The target is a bacterial XRE family transcriptional regulator.

Target sequence: MKEELWLEKYVSQFKDDVEFITEELIIELTEKIVSRMEEINLSRAELAKRLGVSKAFVTKVLNGNPNLTLKTIVSISKALDCKVDIDLCPSGYETRKFYIKKQKSFEKDYFKKDFISEISEEVDASAA

Starting binder: GAQRRRMLDLAIYYLRLSHDFGRRMDGLVRELRAAVAAGDAARAQRTLQAIKDTKEYYRGEFQALDRRFQEVEQ

Modelled complex:
């Protein structure tokens, strides 16, 4: 894999766009919900039951489709035995006391030139 | 305008494609390492092949998206 970053040059111009940032937040929230469900071995059906909603609604949530209301976000967090923590940082600042998501391109991570050879070596070494 | 809107739509699609790629690859890497830890050589090899296949599939998707960005910019 080459060190190609062509797609970032197109995308970076939207880093401050409201719709783009909103989509980033929807994706991030969805991942946190999925991760917590995995931690507590909670199925989609059981989440729907706890929320009093359809499985179809839960599927839409877990696919990152709807922009959820704050009330719905809070309801989900309670069903997952979590609390919501929201912060607004001034421009040019970031919170450092909380979980900081590493926003690296999966493209870079998995297209780096040595990835396949490195993971193949893990397999080969175990077989020896 | 219209060009900016189309570029934004592609950028949003990029976010979804990138997330889907990362989720699938993270899952496969976890599966591979579990198979290695269990001494299941056949499963480790199958999972390694799935990693390679998935990487190539998404390479094609990102290349297609690059072409769409270029078309909209022109």
């Amino acid at each position: 894999m080459k060190e190609e970053l062509w797609l970032e040059k197109y995308v970076s111009q939207f880093k401050d766009d409201v719709e783009f940032i909103t989509e980033e937040l929807i994706i991030e929230l969805t991942e946190k919900i999925v991760s917590r469900m995995e931690e507590i071995n909670l199925s989609r059906a059981e989440l729907a039951k706890r929320l009093g909603v359809s499985k179809a609604f839960v599927t839409k949530v877990l696919n990152g489709n709807p922009n959820l209301t704050l009330k719905t976000i809070v309801s989900i967090s309670k069903a997952l035995d979590c609390k919501v923590d929201i912060d607004l940082c001034p421009s040019g600042y970031e919170t450092r006391k909380f979980y900081i998501k590493k926003q690296k391109s999966f493209e870079k991570d998995y297209f780096k030139k040595d990835f396949i050879s490195e993971i193949s070596e893990e397999v080969d070494a175990s077989a020896a | 305008g219209a060009q900016r809107r189309r570029m934004l739509d592609l950028a949003i699609y990029y976010l979804r494609l990138s997330h889907d790629f990362g989720r699938r690859m993270d899952g496969l890497v976890r599966e591979l390492r579990a198979a290695v830890a269990a001494g299941d050589a056949a499963r480790a090899q199958r999972t390694l092949q799935a990693i390679k296949d998935t990487k190539e599939y998404y390479r094609g998707e990102f290349q297609a998206l690059d072409r769409r960005f270029q078309e909209v910019e022109q």

All structures and binding outcomes below come from computation, with no experimental measurement behind them.

The first mutant is D66L, in binder helix 2, and predicted affinity rises sharply. The starting design has no reliable binding mode, whereas L66 now nestles against target E3, W6, L7 and Y10. This largely hydrophobic helical face probably welcomes a leucine more than a charged aspartate. The mutant becomes the running best.

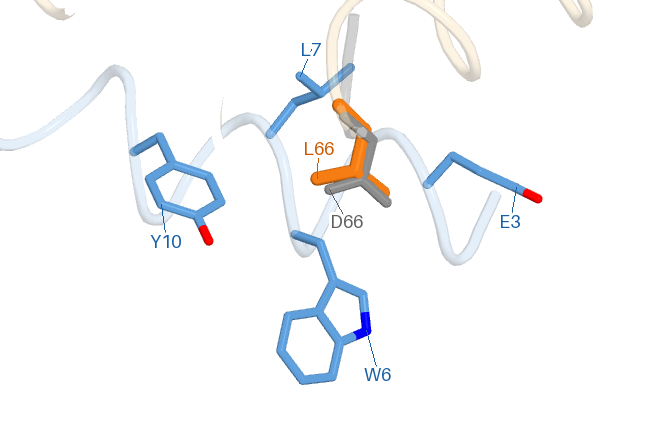
D66L beside target E3, W6, L7 and Y10, with the old side chain in gray, the new one in orange and target residues in blue. In every panel, a dashed line is a polar contact in that particular model; the description keeps to bonds found in a majority of the models.

L8M in helix 1, together with L66Y, is disfavored by the calculation. M8 keeps target F14 and D17 but loses E19. Y66 keeps target W6, L7 and Y10 but loses E3, and binder Q70 comes off Y10. Either mutation could be responsible, and neither is kept.

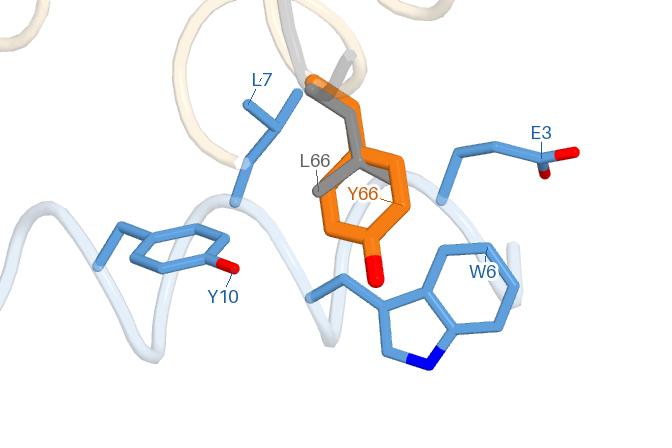
L66Y with target E3, W6, L7 and Y10.

R59H, in helix 2, is predicted to be deleterious. The arginine touches target M1, while the histidine lies against F111, and binder F21 and M25 gain contacts in the target's Y110/F111 region. These gains don't explain the decline. R59 stays for now.

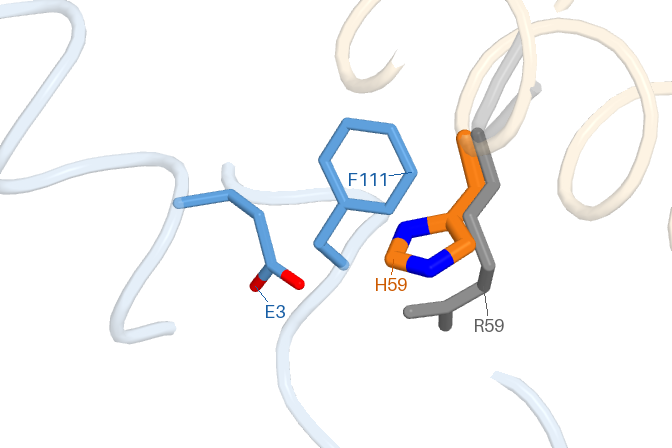
R59H with target E3 and F111, the old binder superimposed on the new pose.

With A11I, in helix 1, predicted affinity falls steeply. The alanine fits against target V11, F14 and F20, but with isoleucine the model finds no dependable placement for the binder. There is probably room for little more than a methyl group, so A11 is retained.

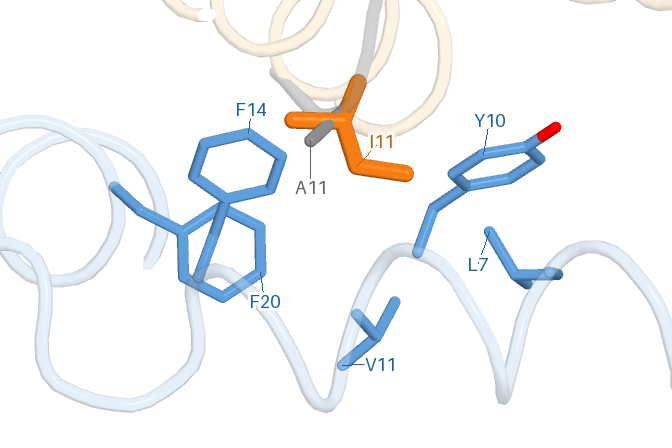
A11I among target L7, Y10, V11, F14 and F20.

Pairing R4Y in helix 1 with R59E is computed to be favorable. Position 4 stays against target F14 and trades a salt bridge with D17 for a hydrogen bond. Position 59 moves from target M1 to F111 as the pose shifts, while binder R16 gains target E23 and binder F21 gains Y110 and F111. Tyrosine may suit its site by offering both a ring and a hydroxyl, though the credit can't be divided. Both mutations enter the running best.

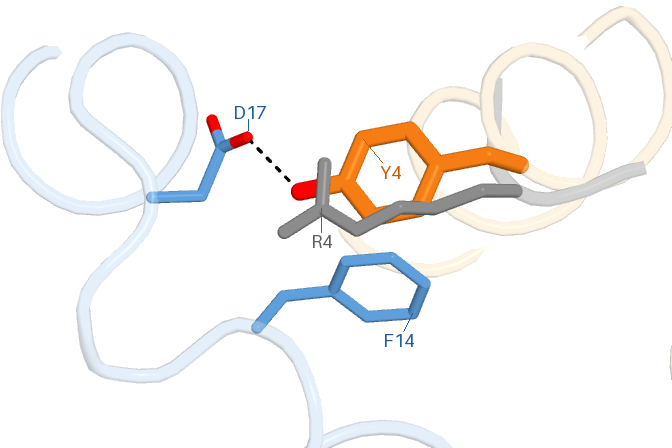
R4Y with target F14 and D17, the old binder overlaid on the new pose.

D20A and V36R, both in helix 1, are together predicted to stabilize the complex. Position 20 has no lasting target contact either way. V36 touches target V123 and S126, whereas R36 lies along E122 and V123, forms a salt bridge with E122 and hydrogen bonds to the I119 backbone. Binder V29, A44 and I51 lose contacts nearby. The new polar bonds plausibly drive the gain, but alanine may also help by favoring the helix. Both are carried forward.

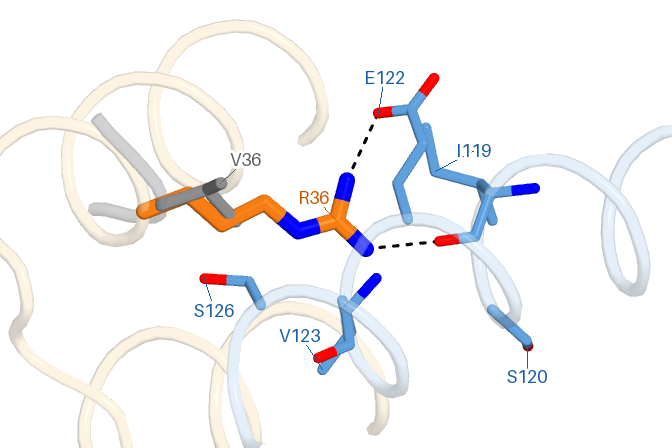
V36R with target I119, S120, E122, V123 and S126.

The combination of Y4F and L66K is strongly disfavored by the calculation. F4 still meets target F14 but has no hydroxyl to bond with D17. K66 holds only W6 and L7 of leucine's four target partners, and binder Q70 slips from target Y10 to W6. A lost hydrogen bond and a charge on a hydrophobic patch could both contribute. The running best stands.

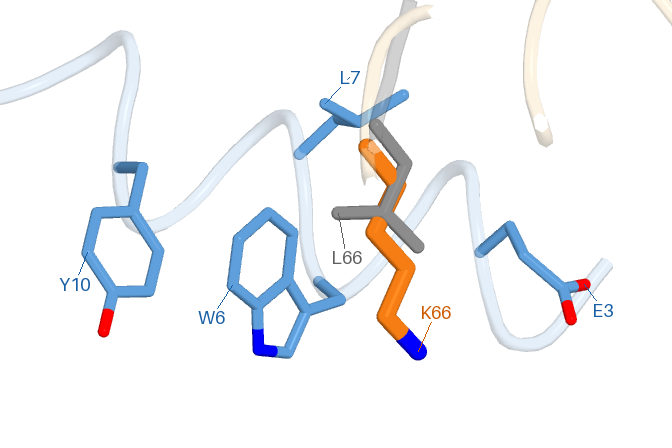
L66K with target E3, W6, L7 and Y10.

A41P plus V72A, both in helix 2, is predicted to be neutral. Neither position contacts the target consistently before or after, which probably explains the tolerance, although binder R36 picks up target S126. The pair is not adopted.

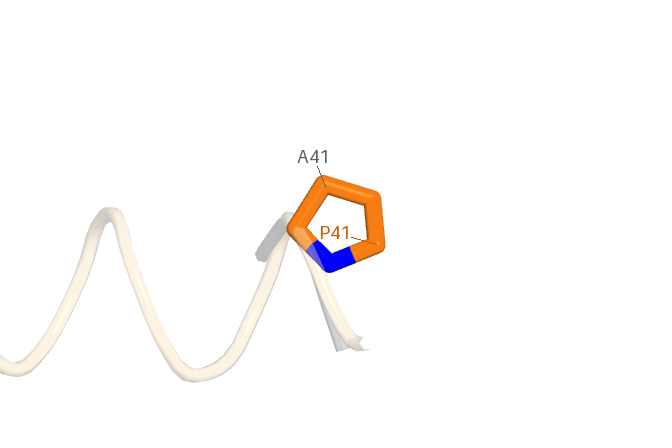
A41P, with no target residue near enough to be drawn.

L66E on its own is computed to be unfavorable. Like lysine, glutamate keeps target W6 and L7 and loses E3 and Y10. Binder H19 and R36 gain contacts elsewhere, but leucine remains preferable, presumably because a carboxylate covers this nonpolar patch poorly and may be repelled by nearby target glutamates.

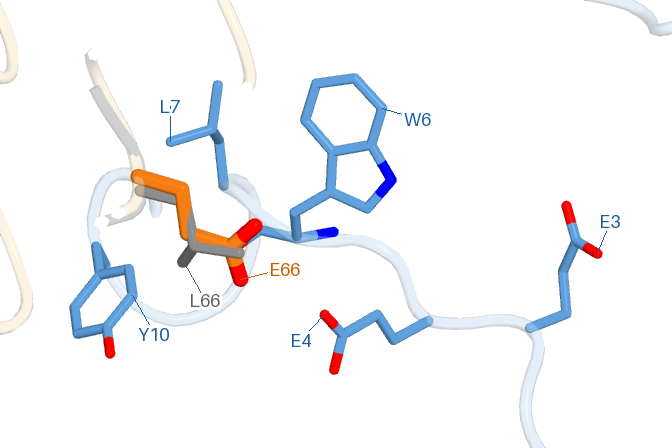
L66E with target E3, E4, W6, L7 and Y10.

K55L in helix 2, combined with V72A, leaves predicted affinity about level. K55 lies against target F111 and I116, and leucine adds Y110 and F115, while position 72 stays off the interface. Binder V29 regains target F115, but binder R36 loses V123 and binder K52 loses I116, so gains and losses may cancel. The running best is unchanged.

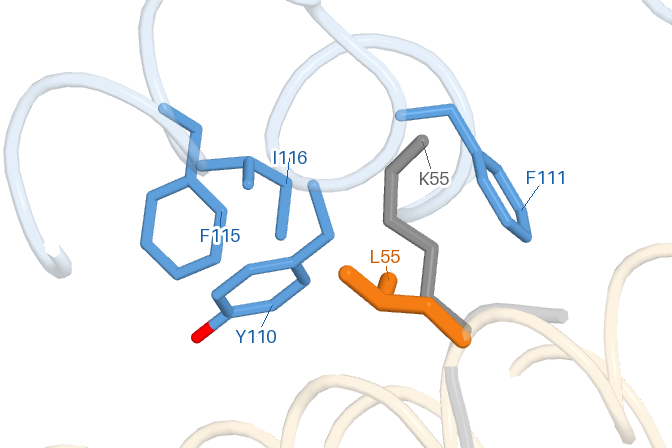
K55L with target Y110, F111, F115 and I116.

When K55L is paired with A41P instead, the calculation again shows no real preference. L55 reaches the same four target residues, and P41 has no persistent partner. Taken together, these mutants suggest that lysine's long aliphatic stem already does about as well here as leucine. Neither mutation is kept.

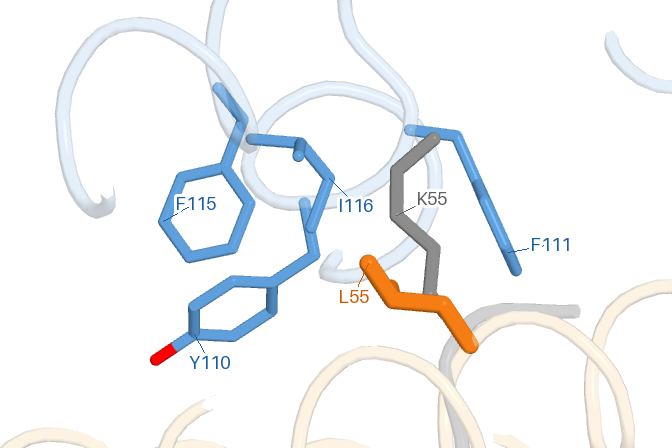
K55L, here accompanied by A41P, with target Y110, F111, F115 and I116.

M7I with S18V, both in helix 1, is predicted to destabilize the complex severely. M7 spans target Y10 and F14, while isoleucine reaches only F14. Position 18 just grazes target E107 in both forms, and binder K55 exchanges target F111 for a hydrogen bond to the Y110 backbone. Losing methionine's flexible reach is a likely cost, though two new β-branched residues could also weaken the helix. Both are dropped.

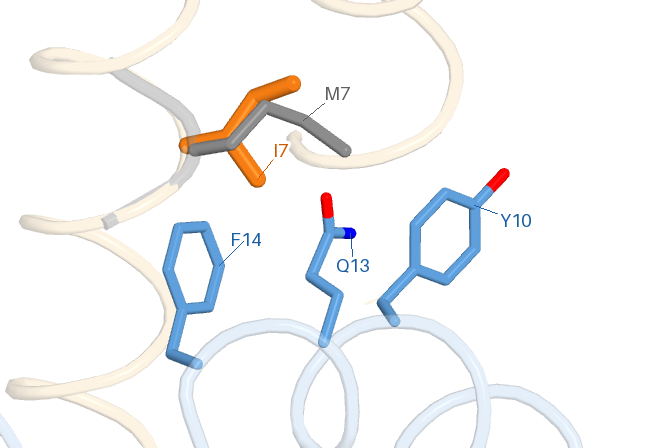
M7I with target Y10, Q13 and F14.

For L66W with Q70N, both in helix 2, predicted affinity drops a long way. W66 touches the same four target residues as leucine, and position 70 goes from resting on target Y10 to hydrogen bonding with it. The contacts alone don't account for the drop. The bulky indole may fit poorly or the shorter asparagine may cover Y10 less well, and L66 and Q70 remain.

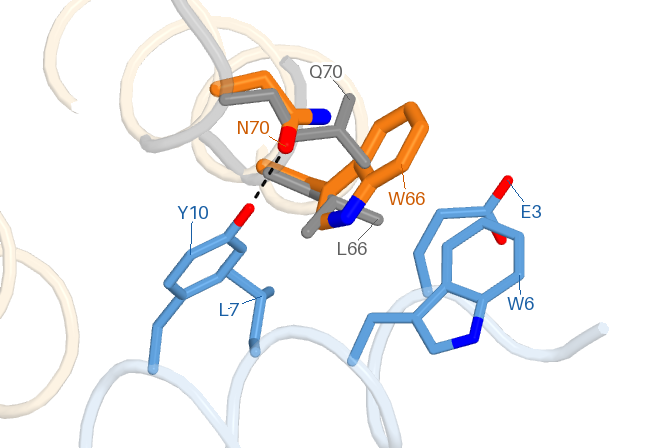
L66W and Q70N with target E3, W6, L7 and Y10.

L48F and E59L, in helix 2, are jointly computed to be neutral. L48 touches only target S120, and phenylalanine extends to I119 and V123. Position 59 stays on target F111, while binder K55 gains contact with Y110. The extra hydrophobic contact brings no net predicted benefit, so the running best holds.

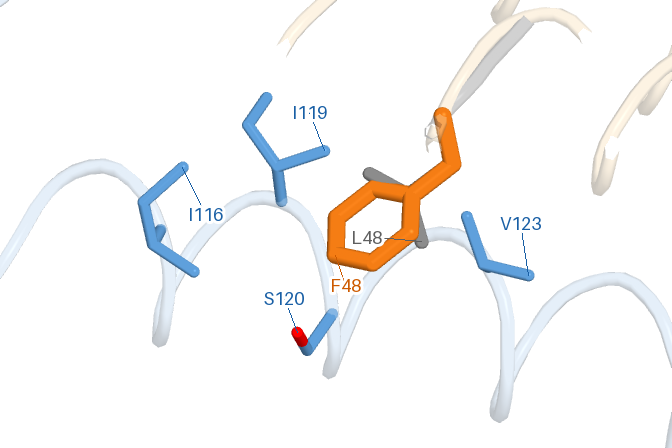
L48F with target I116, I119, S120 and V123.

F69Y, in helix 2, is predicted to be highly deleterious. F69 sits against target L7, Y10 and V11, but tyrosine keeps only Y10, and binder L66 and Q70 both lose their hold on that residue. The added hydroxyl probably can't be accommodated in this nonpolar site and displaces the neighboring side chains. F69 is retained.

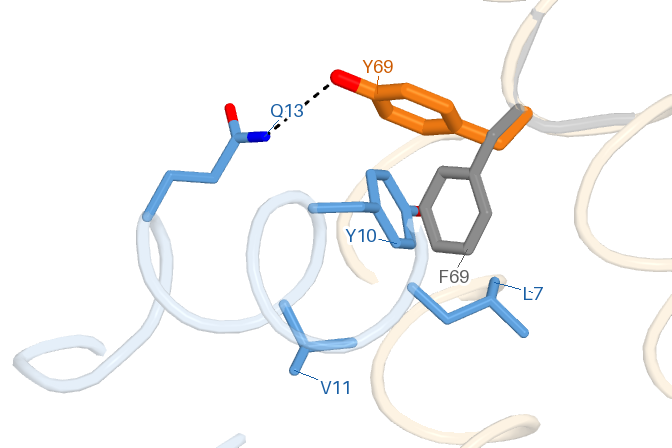
F69Y with target L7, Y10, V11 and Q13.

L15V in helix 1, along with E73D in helix 2, lowers predicted affinity. L15 contacts target F20, E23 and E24, and the shorter valine misses E23. D73 preserves glutamate's packing and hydrogen bond with target Y10, and binder I12 and S18 gain target F20 and F106, respectively. The contacts point more toward position 15, but the mutations aren't separated, and neither is kept.

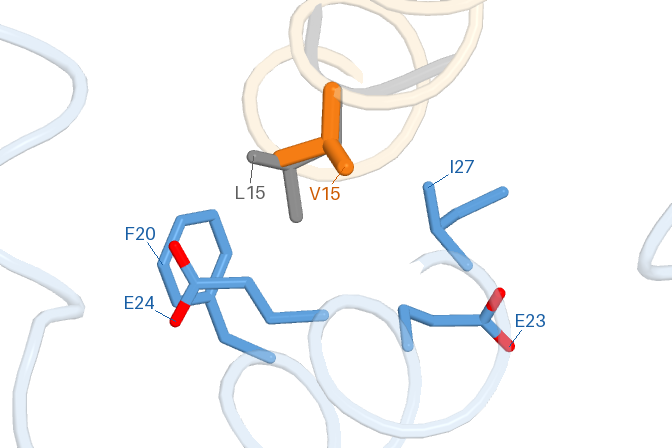
L15V with target F20, E23, E24 and I27.

The best design overall carries R4Y, D20A, V36R, R59E and D66L. It has a confidently modelled interface and is predicted to bind far better than the start.

Final binder: GAQYRRMLDLAIYYLRLSHAFGRRMDGLVRELRAARAAGDAARAQRTLQAIKDTKEYYEGEFQALLRRFQEVEQ

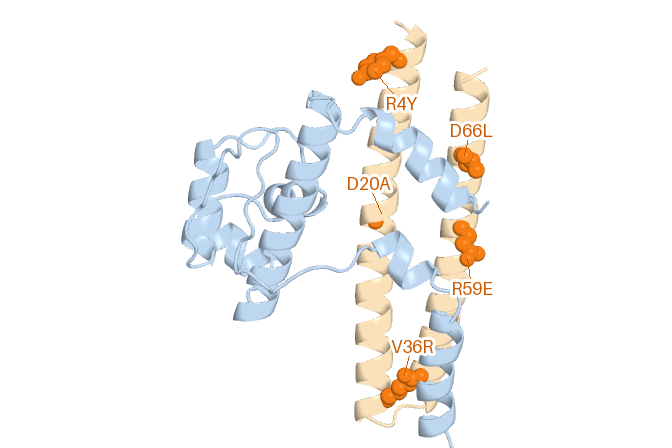
The final complex, with the target in pale blue, the binder in pale orange and side chains that differ from the start as orange spheres.

The predictions favor, above all, a close nonpolar fit to the target face formed by W6, L7, Y10, V11, F14 and F20. On the binder, that means leucine at 66, phenylalanine at 69 and a small alanine at 11. M7, L15 and Q70 also look worth keeping, though they were only changed in pairs.

Around this core, the favored design has Y4 hydrogen bonding to target D17, and binder arginines 5, 16, 30, 33 and 36 pairing with target glutamates. Binder F21, M25, K55, E59 and F62 cover the target's Y110/F111 region, where leucine at 55 adds no predicted affinity. Nor does phenylalanine at 48 combined with leucine at 59, and binder positions 41 and 72 appear tolerant.

The calculations argue against bulk at 11, a hydroxyl at 69, histidine at 59 and a negative charge at 66. Every paired mutant with lysine or an aromatic ring at 66 is also predicted to bind more weakly.